Q: The target is a bacterial ferrous iron transporter FeoA-like domain-containing protein, with the sequence MCLLHMKVGEMACIDALNVNSELKKRLNALGFIRDTNICIKNFGLFKSTVQVMINHSFIALRKSEASLIEVHKI

The starting minibinder is MPTYESFKKKFPKLVEALEKEAKKKGLEIFIRFKVDENGEKYAVVAEVDSEGNKYIFISTKEQFMKDVLEFAREHGLKVNGLEAFLFN

This is the structural model for those sequences.
Amino acid sequence: MCLLHMKVGEMACIDALNVNSELKKRLNALGFIRDTNICIKNFGLFKSTVQVMINHSFIALRKSEASLIEVHKI
Amino acid sequence: MPTYESFKKKFPKLVEALEKEAKKKGLEIFIRFKVDENGEKYAVVAEVDSEGNKYIFISTKEQFMKDVLEFAREHGLKVNGLEAFLFN
């Protein structure tokens, strides 16, 4: 399933990044790596963003980016 | 470039609505308007939760306008001249 379909407070584990190489490098640098746990903390004020916690970091993603991150619930 | 204060002064109903909706989500919102090295104008948005965690994202002019116009439409707010005020 994609990260965007998780509910606030749910924990998931990253399975894949279905993104181009440029975006993949950026996401990897922020800690979005296969087998990493991630949590949806909130949805942003605008409908275009989601707020996540990953590796103790708090990161805003665009929903277009979050929809390309495959996860499974844990 | 406009400041958050000048934005709030020019579009008080819009900014008040943004701040009110953020508060409902437990967030405080801050917006800065900037120009990059190539002269391209953009916005930096920070949303801060009650624990002090900062969620910062950078919006192109187009992305920011899309977000704010959608918000304004959903809240029945008139924002005539918004893009020109912020980015021209």

A: All structures and binding effects here are predictions from scoring computer-modelled interfaces, not measurements.

Q: The first candidate has serine in place of the binder's Glu47 and alanine in place of Val68. Glu47 lies against the target's Gly44 and Leu45 and hydrogen-bonds to the Leu45 backbone and Gln51, while Val68 touches the target's Phe46. What happens?

A: It ranks lower, and the starting sequence remains the working design. No reliable bound arrangement emerges. Both side chains shrink, so either could be falling short of its partners.

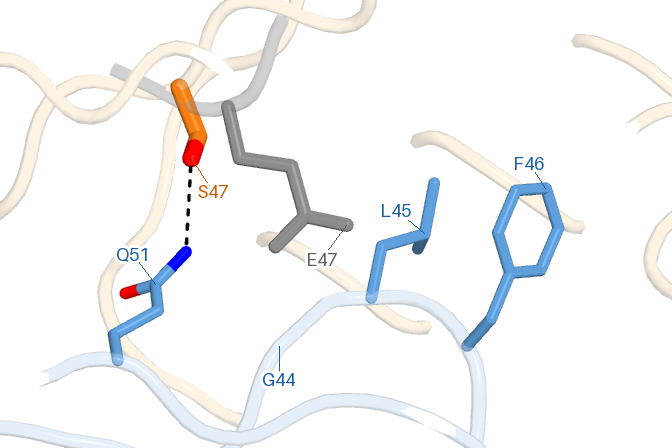
Serine replaces Glu47 near the target's Gly44, Leu45, Phe46 and Gln51, with the old side chain gray, the new one orange and target residues blue. In every panel, a dashed line is a polar contact in that particular model; the text counts only contacts that most of the models share.

Q: What about phenylalanine in place of Tyr55, a binder strand residue resting on the target's Gln51 and Phe58?

A: It is predicted to be tolerated, ranking about level, and is not adopted. The ring keeps both partners and adds the target's Lys41, but some packing elsewhere disappears, which may cancel any gain.

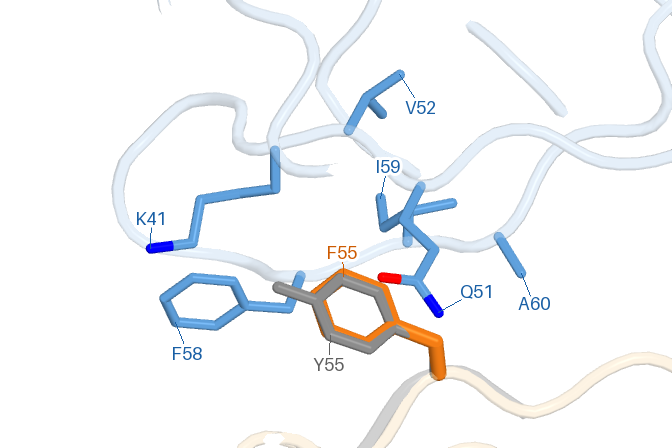
Phenylalanine replaces Tyr55 near the target's Lys41, Gln51 and Phe58.

Q: And aspartate in place of Glu70, which only grazes the target's Lys47 from the binder's third helix?

A: Predicted affinity increases, and this becomes the working design. Asp70 has no lasting contact with the target, and the binder's Ile58 loses a backbone hydrogen bond to the target's Arg62, so the contacts don't explain the gain.

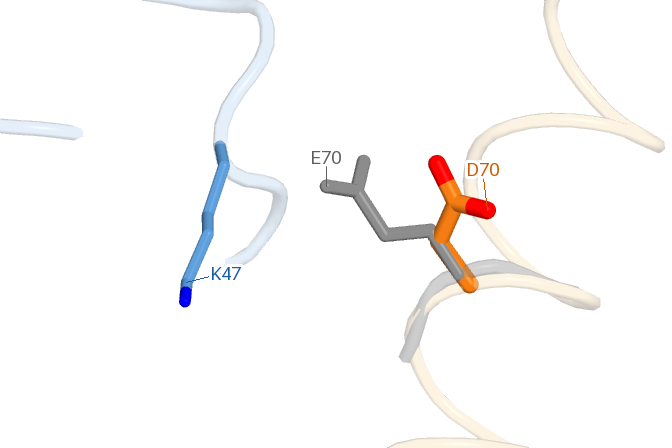
Aspartate replaces Glu70 near the target's Lys47.

Q: With Asp70 present, how does phenylalanine in place of Tyr55 fare, where tyrosine still meets the target's Gln51 and Phe58?

A: It scores below the working design. The ring keeps those partners, but the binder's Glu47 no longer packs against the target's Leu45. The effect of removing the hydroxyl seems to depend on the surrounding sequence.

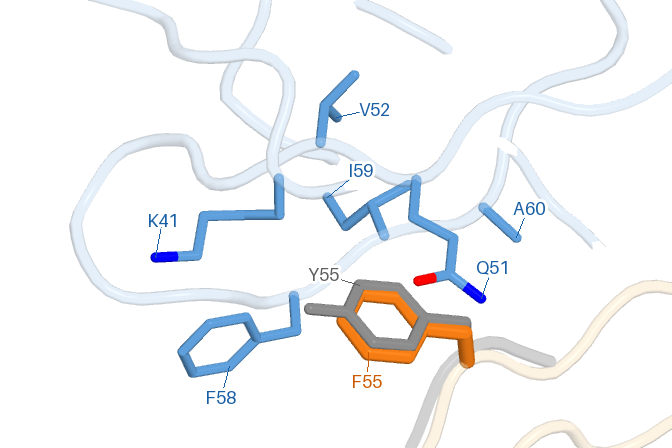
Phenylalanine replaces Tyr55 beside the target's Gln51 and Phe58.

Q: Next come proline in place of Ile58 and asparagine in place of Asp67. Ile58 just brushes the target's Arg62. Asp67, in the third helix, touches the target's Phe46, hydrogen-bonds to Ser48 and forms a salt bridge with Arg62.

A: The pair is predicted to be very damaging, and the complex cannot be modelled with confidence. Proline can disrupt a strand and asparagine lacks the charge for a salt bridge, so either could be responsible.

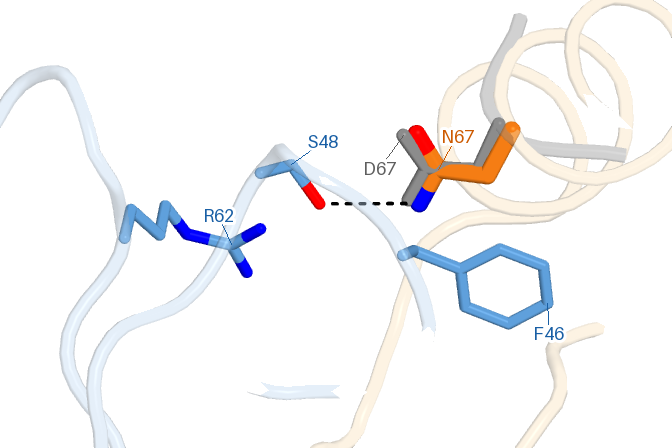
Asparagine replaces Asp67 near the target's Phe46, Ser48 and Arg62.

Q: What does tryptophan in place of Tyr55 do to the packing on the target's Gln51 and Phe58?

A: The candidate ranks lower. The larger ring keeps those contacts and reaches the target's Lys41 and Val52, yet the binder's Glu47 again loses its packing on the target's Leu45. Wider coverage may come at a neighbor's expense.

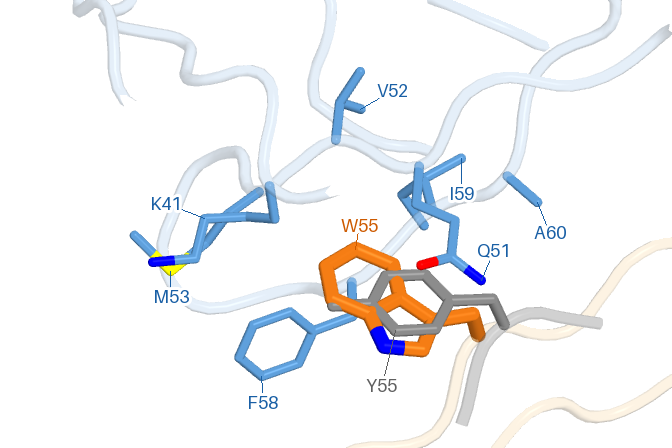
Tryptophan replaces Tyr55 near the target's Lys41, Gln51, Val52 and Phe58.

Q: How about leucine in place of Val68, which sits against the target's Phe46 from the third helix?

A: Predicted affinity decreases. Leucine still touches that ring, and the binder's Phe64 joins in. The contacts offer no clear cause, though the extra bulk may fit less comfortably.

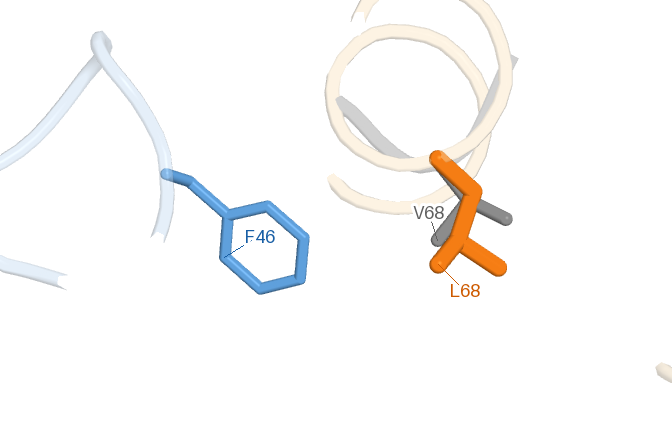
Leucine replaces Val68 beside the target's Phe46.

Q: In the same helix, Gln63 lies along the target's Arg62. What if serine takes its place?

A: That scores below the working design. Serine hardly reaches the arginine, suggesting that glutamine's length provides useful packing.

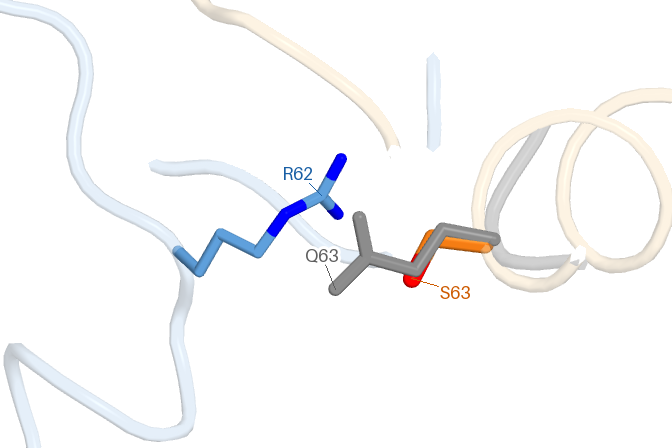
Serine replaces Gln63 near the target's Arg62.

Q: And histidine in place of Tyr55, against the target's Gln51 and Phe58?

A: Predicted affinity decreases sharply, with no dependable placement of the binder. A smaller, more polar ring probably suits the patch around the target's Phe58 poorly.

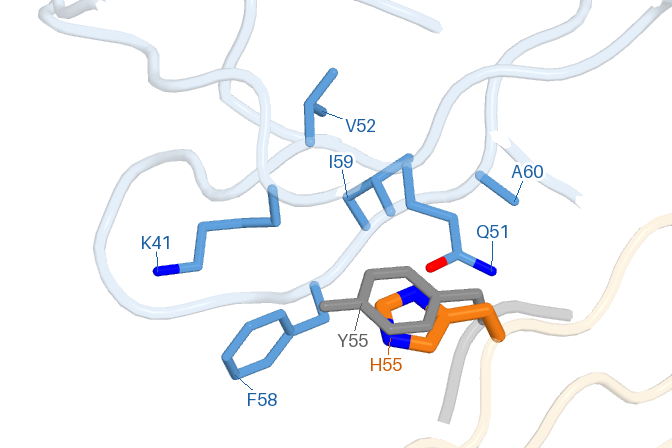
Histidine replaces Tyr55 near the target's Gln51 and Phe58.

Q: In the binder's first strand, Leu27 now lightly touches the target's Phe43, Leu45 and Gln51. What about methionine in its place?

A: It is predicted to be advantageous and joins Asp70 in the working design. Methionine only skims the target's Gln51, while the binder's Lys25 trades packing on the target's Gly44 for a hydrogen bond to the Phe43 backbone. The benefit may be indirect, with flexible methionine letting its neighbors settle.

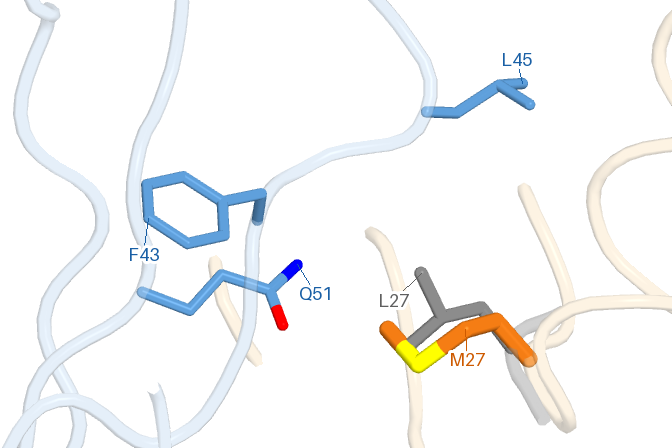
Methionine replaces Leu27 near the target's Phe43, Leu45 and Gln51.

Q: What about threonine in place of Glu47, the strand residue that packs on the target's Gly44 and Leu45 and hydrogen-bonds to the Leu45 backbone and Gln51?

A: It ranks far lower. Threonine keeps the bond to Gln51 but loses the loop contacts, and the binder's Lys25 gives up its new hydrogen bond. Fresh packing elsewhere doesn't compensate. Threonine is probably too short to span both loop and strand.

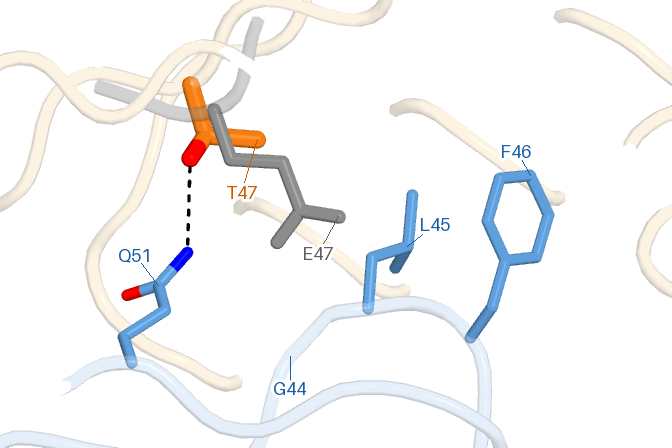
Threonine replaces Glu47 near the target's Gly44, Leu45, Phe46 and Gln51.

Q: Now take phenylalanine in place of Tyr55 with glycine in place of Phe57, both in the third strand. Tyr55 touches the target's Gln51 and Phe58, and Phe57 covers its Thr49 and Ala60.

A: The candidate scores above the working design, and both substitutions carry forward. Gly57 scarcely touches the target's Ala60, but Phe55 spreads across the target's Lys41, Gln51, Val52, Phe58, Ile59 and Ala60. The binder's Ile56 forms backbone-to-backbone hydrogen bonds with the target's Phe58 and Ala60. Around the target's Leu45, the binder's Glu21 comes into contact, while Lys25 loses both that packing and its backbone partner.

Removing the bulky ring plausibly lets the strands approach and pair. Phenylalanine at 55 did not help alone earlier, but glycine is never tried alone, so the credit belongs to the combination.

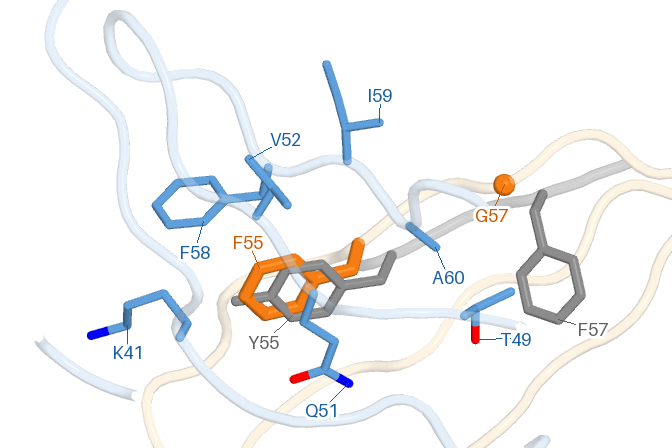
Phenylalanine replaces Tyr55 and glycine replaces Phe57 near the target's Thr49, Gln51, Phe58 and Ala60.

Q: What follows from phenylalanine in place of Leu18 and glutamate in place of Ser59? Leu18, in the second helix, touches the target's Phe46, and Ser59 hydrogen-bonds to its Arg62.

A: Predicted affinity decreases steeply, even though Phe18 contacts the target's Leu45 and Phe46 and Glu59 makes a salt bridge with Arg62. The binder's Ile56 loses its backbone bond to the target's Phe58, and packing from the binder's Glu21 and Glu47 is reduced. One or both larger side chains may push the strands out of alignment.

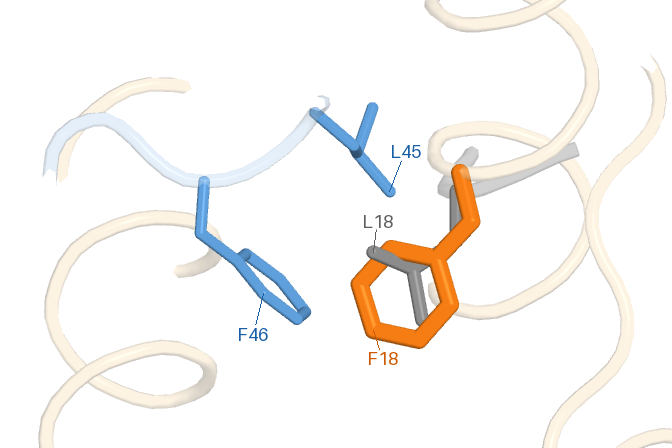
Phenylalanine replaces Leu18 near the target's Leu45 and Phe46.

Q: And valine in place of Ile29 with alanine in place of Val68? The old residues rest on the target's Leu45 and Phe46, respectively.

A: This ranks far lower. Val29 still meets Leu45, but Ala68 hardly reaches Phe46. Nearby contacts reshuffle, and the binder's Phe55 loses the target's Val52. Trimming both residues probably loosens the hydrophobic fit around the loop, though their shares can't be separated.

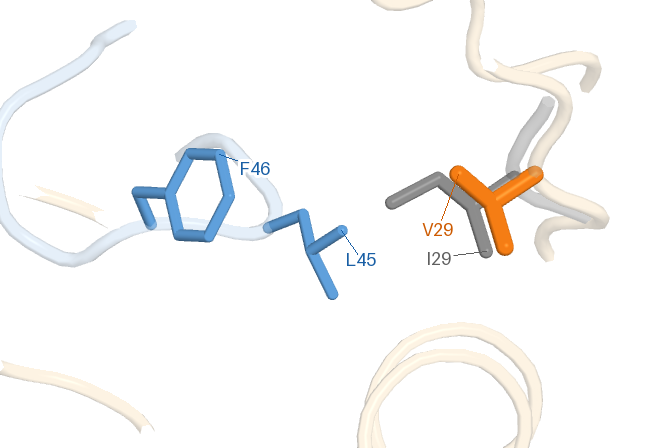
Valine replaces Ile29 near the target's Leu45 and Phe46.

Q: Consider tryptophan in place of Ala22, which touches the target's Leu45 from the second helix, and valine in place of Phe55, which covers the target's strands around Gln51 and Phe58.

A: Together they are predicted to be severely damaging, and the model finds no convincing way to dock the binder. Tryptophan may crowd the loop, valine may leave the strand surface uncovered, or both.

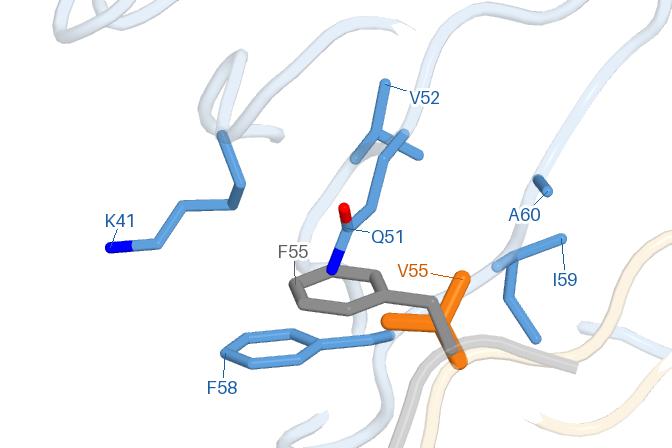
Valine replaces Phe55 near the target's Lys41, Gln51, Val52, Phe58, Ile59 and Ala60.

Q: What about asparagine in place of Glu47, which still links the target's Gly44 and Leu45 with Gln51?

A: It scores far below the working design. Asparagine makes only glancing contact with Leu45 and Gln51, the hydrogen bonds vanish, and the binder's Phe55 loses the target's Val52 and Ile59. As with threonine, a shorter, neutral side chain seems unable to do glutamate's job.

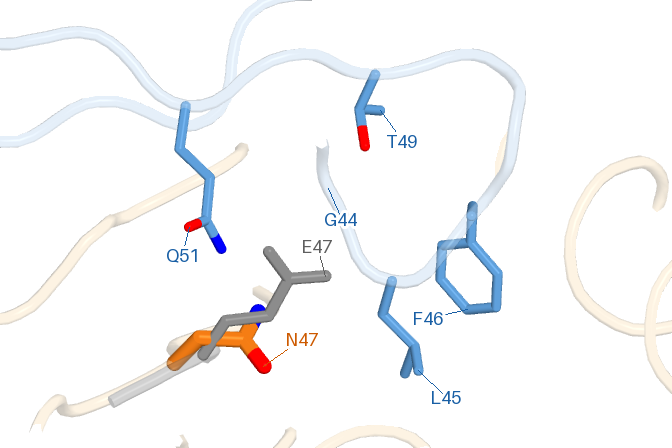
Asparagine replaces Glu47 near the target's Gly44, Leu45 and Gln51.

Q: How does asparagine in place of Asp67 fare alone, where aspartate engages the target's Phe46, Ser48 and Arg62?

A: Predicted affinity decreases greatly, and no trustworthy complex emerges. Asparagine is nearly the same size, which points to the negative charge as the missing feature, presumably through the salt bridge to Arg62.

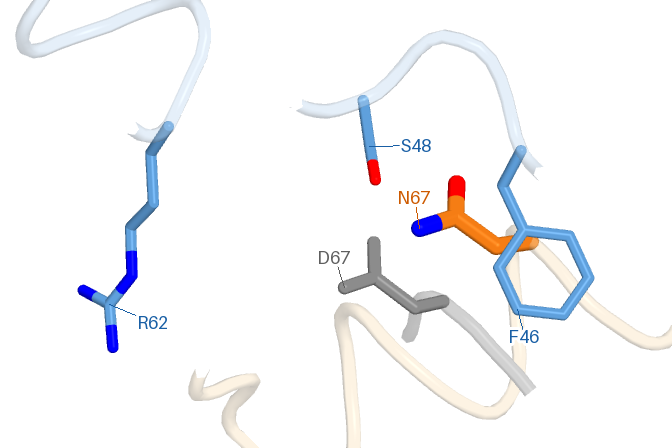
Asparagine replaces Asp67 beside the target's Phe46, Ser48 and Arg62.

Q: And lysine in place of Asp67, facing those same target residues?

A: It ranks far lower, again without a credible bound arrangement. Lysine also forfeits the salt bridge, and its positive charge would probably repel the target's Arg62.

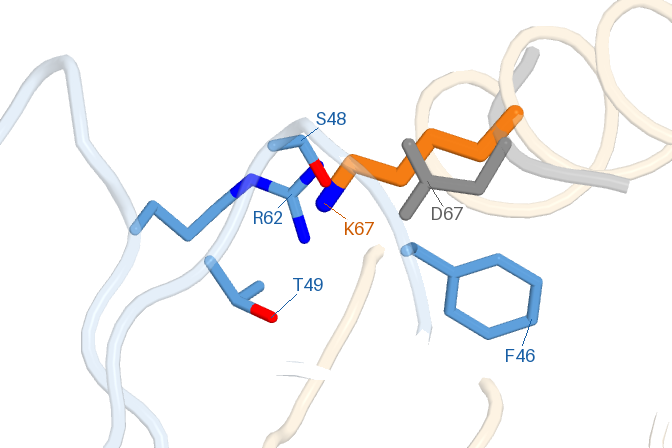
Lysine replaces Asp67 near the target's Phe46, Ser48 and Arg62, with the variant overlaid on the earlier design's pose.

Q: Which design comes out best overall?

A: The one carrying Met27, Phe55, Gly57 and Asp70. It ranks far above the start, and its interface is predicted with confidence. Its sequence is MPTYESFKKKFPKLVEALEKEAKKKGMEIFIRFKVDENGEKYAVVAEVDSEGNKFIGISTKEQFMKDVLDFAREHGLKVNGLEAFLFN

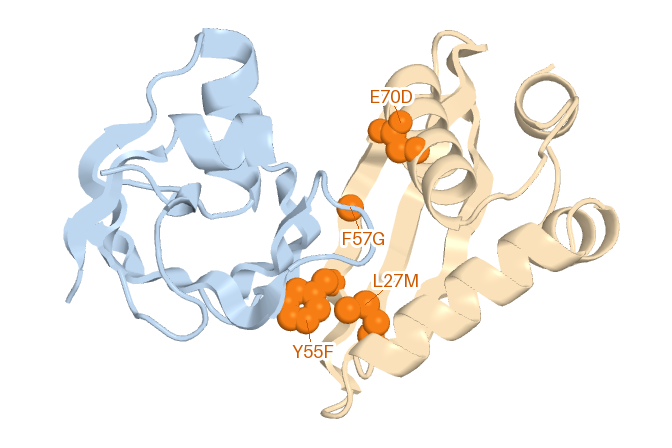
The whole final complex shows the target in pale blue, the binder in pale orange and the side chains that differ from the start as orange spheres.

Q: What does this target want from a binder?

A: The predictions favor a close hydrophobic fit around the target's Leu45 and Phe46 loop, supplied by the binder's Leu18, Ala22, Ile29 and Val68. They favor glutamate at binder position 47, long enough to hydrogen-bond to both the loop backbone and the target's Gln51. They also favor aspartate at 67, facing the target's Ser48 and Arg62, with the binder's Gln63 and Ser59 supporting the arginine.

Along the target's strands, the preferred combination is phenylalanine at binder position 55 with glycine at 57, where the binder's Ile56 pairs backbone to backbone with the target's Phe58 and Ala60. Met27 and Asp70 help for less evident reasons.

The predictions argue against shortening position 47 or 63, neutralizing or reversing the charge at 67, and putting histidine or tryptophan at 55. Resizing the residues around the loop also looks risky, although most of that evidence comes from paired substitutions. New contacts alone are a poor guide, since several candidates gain them and still rank lower.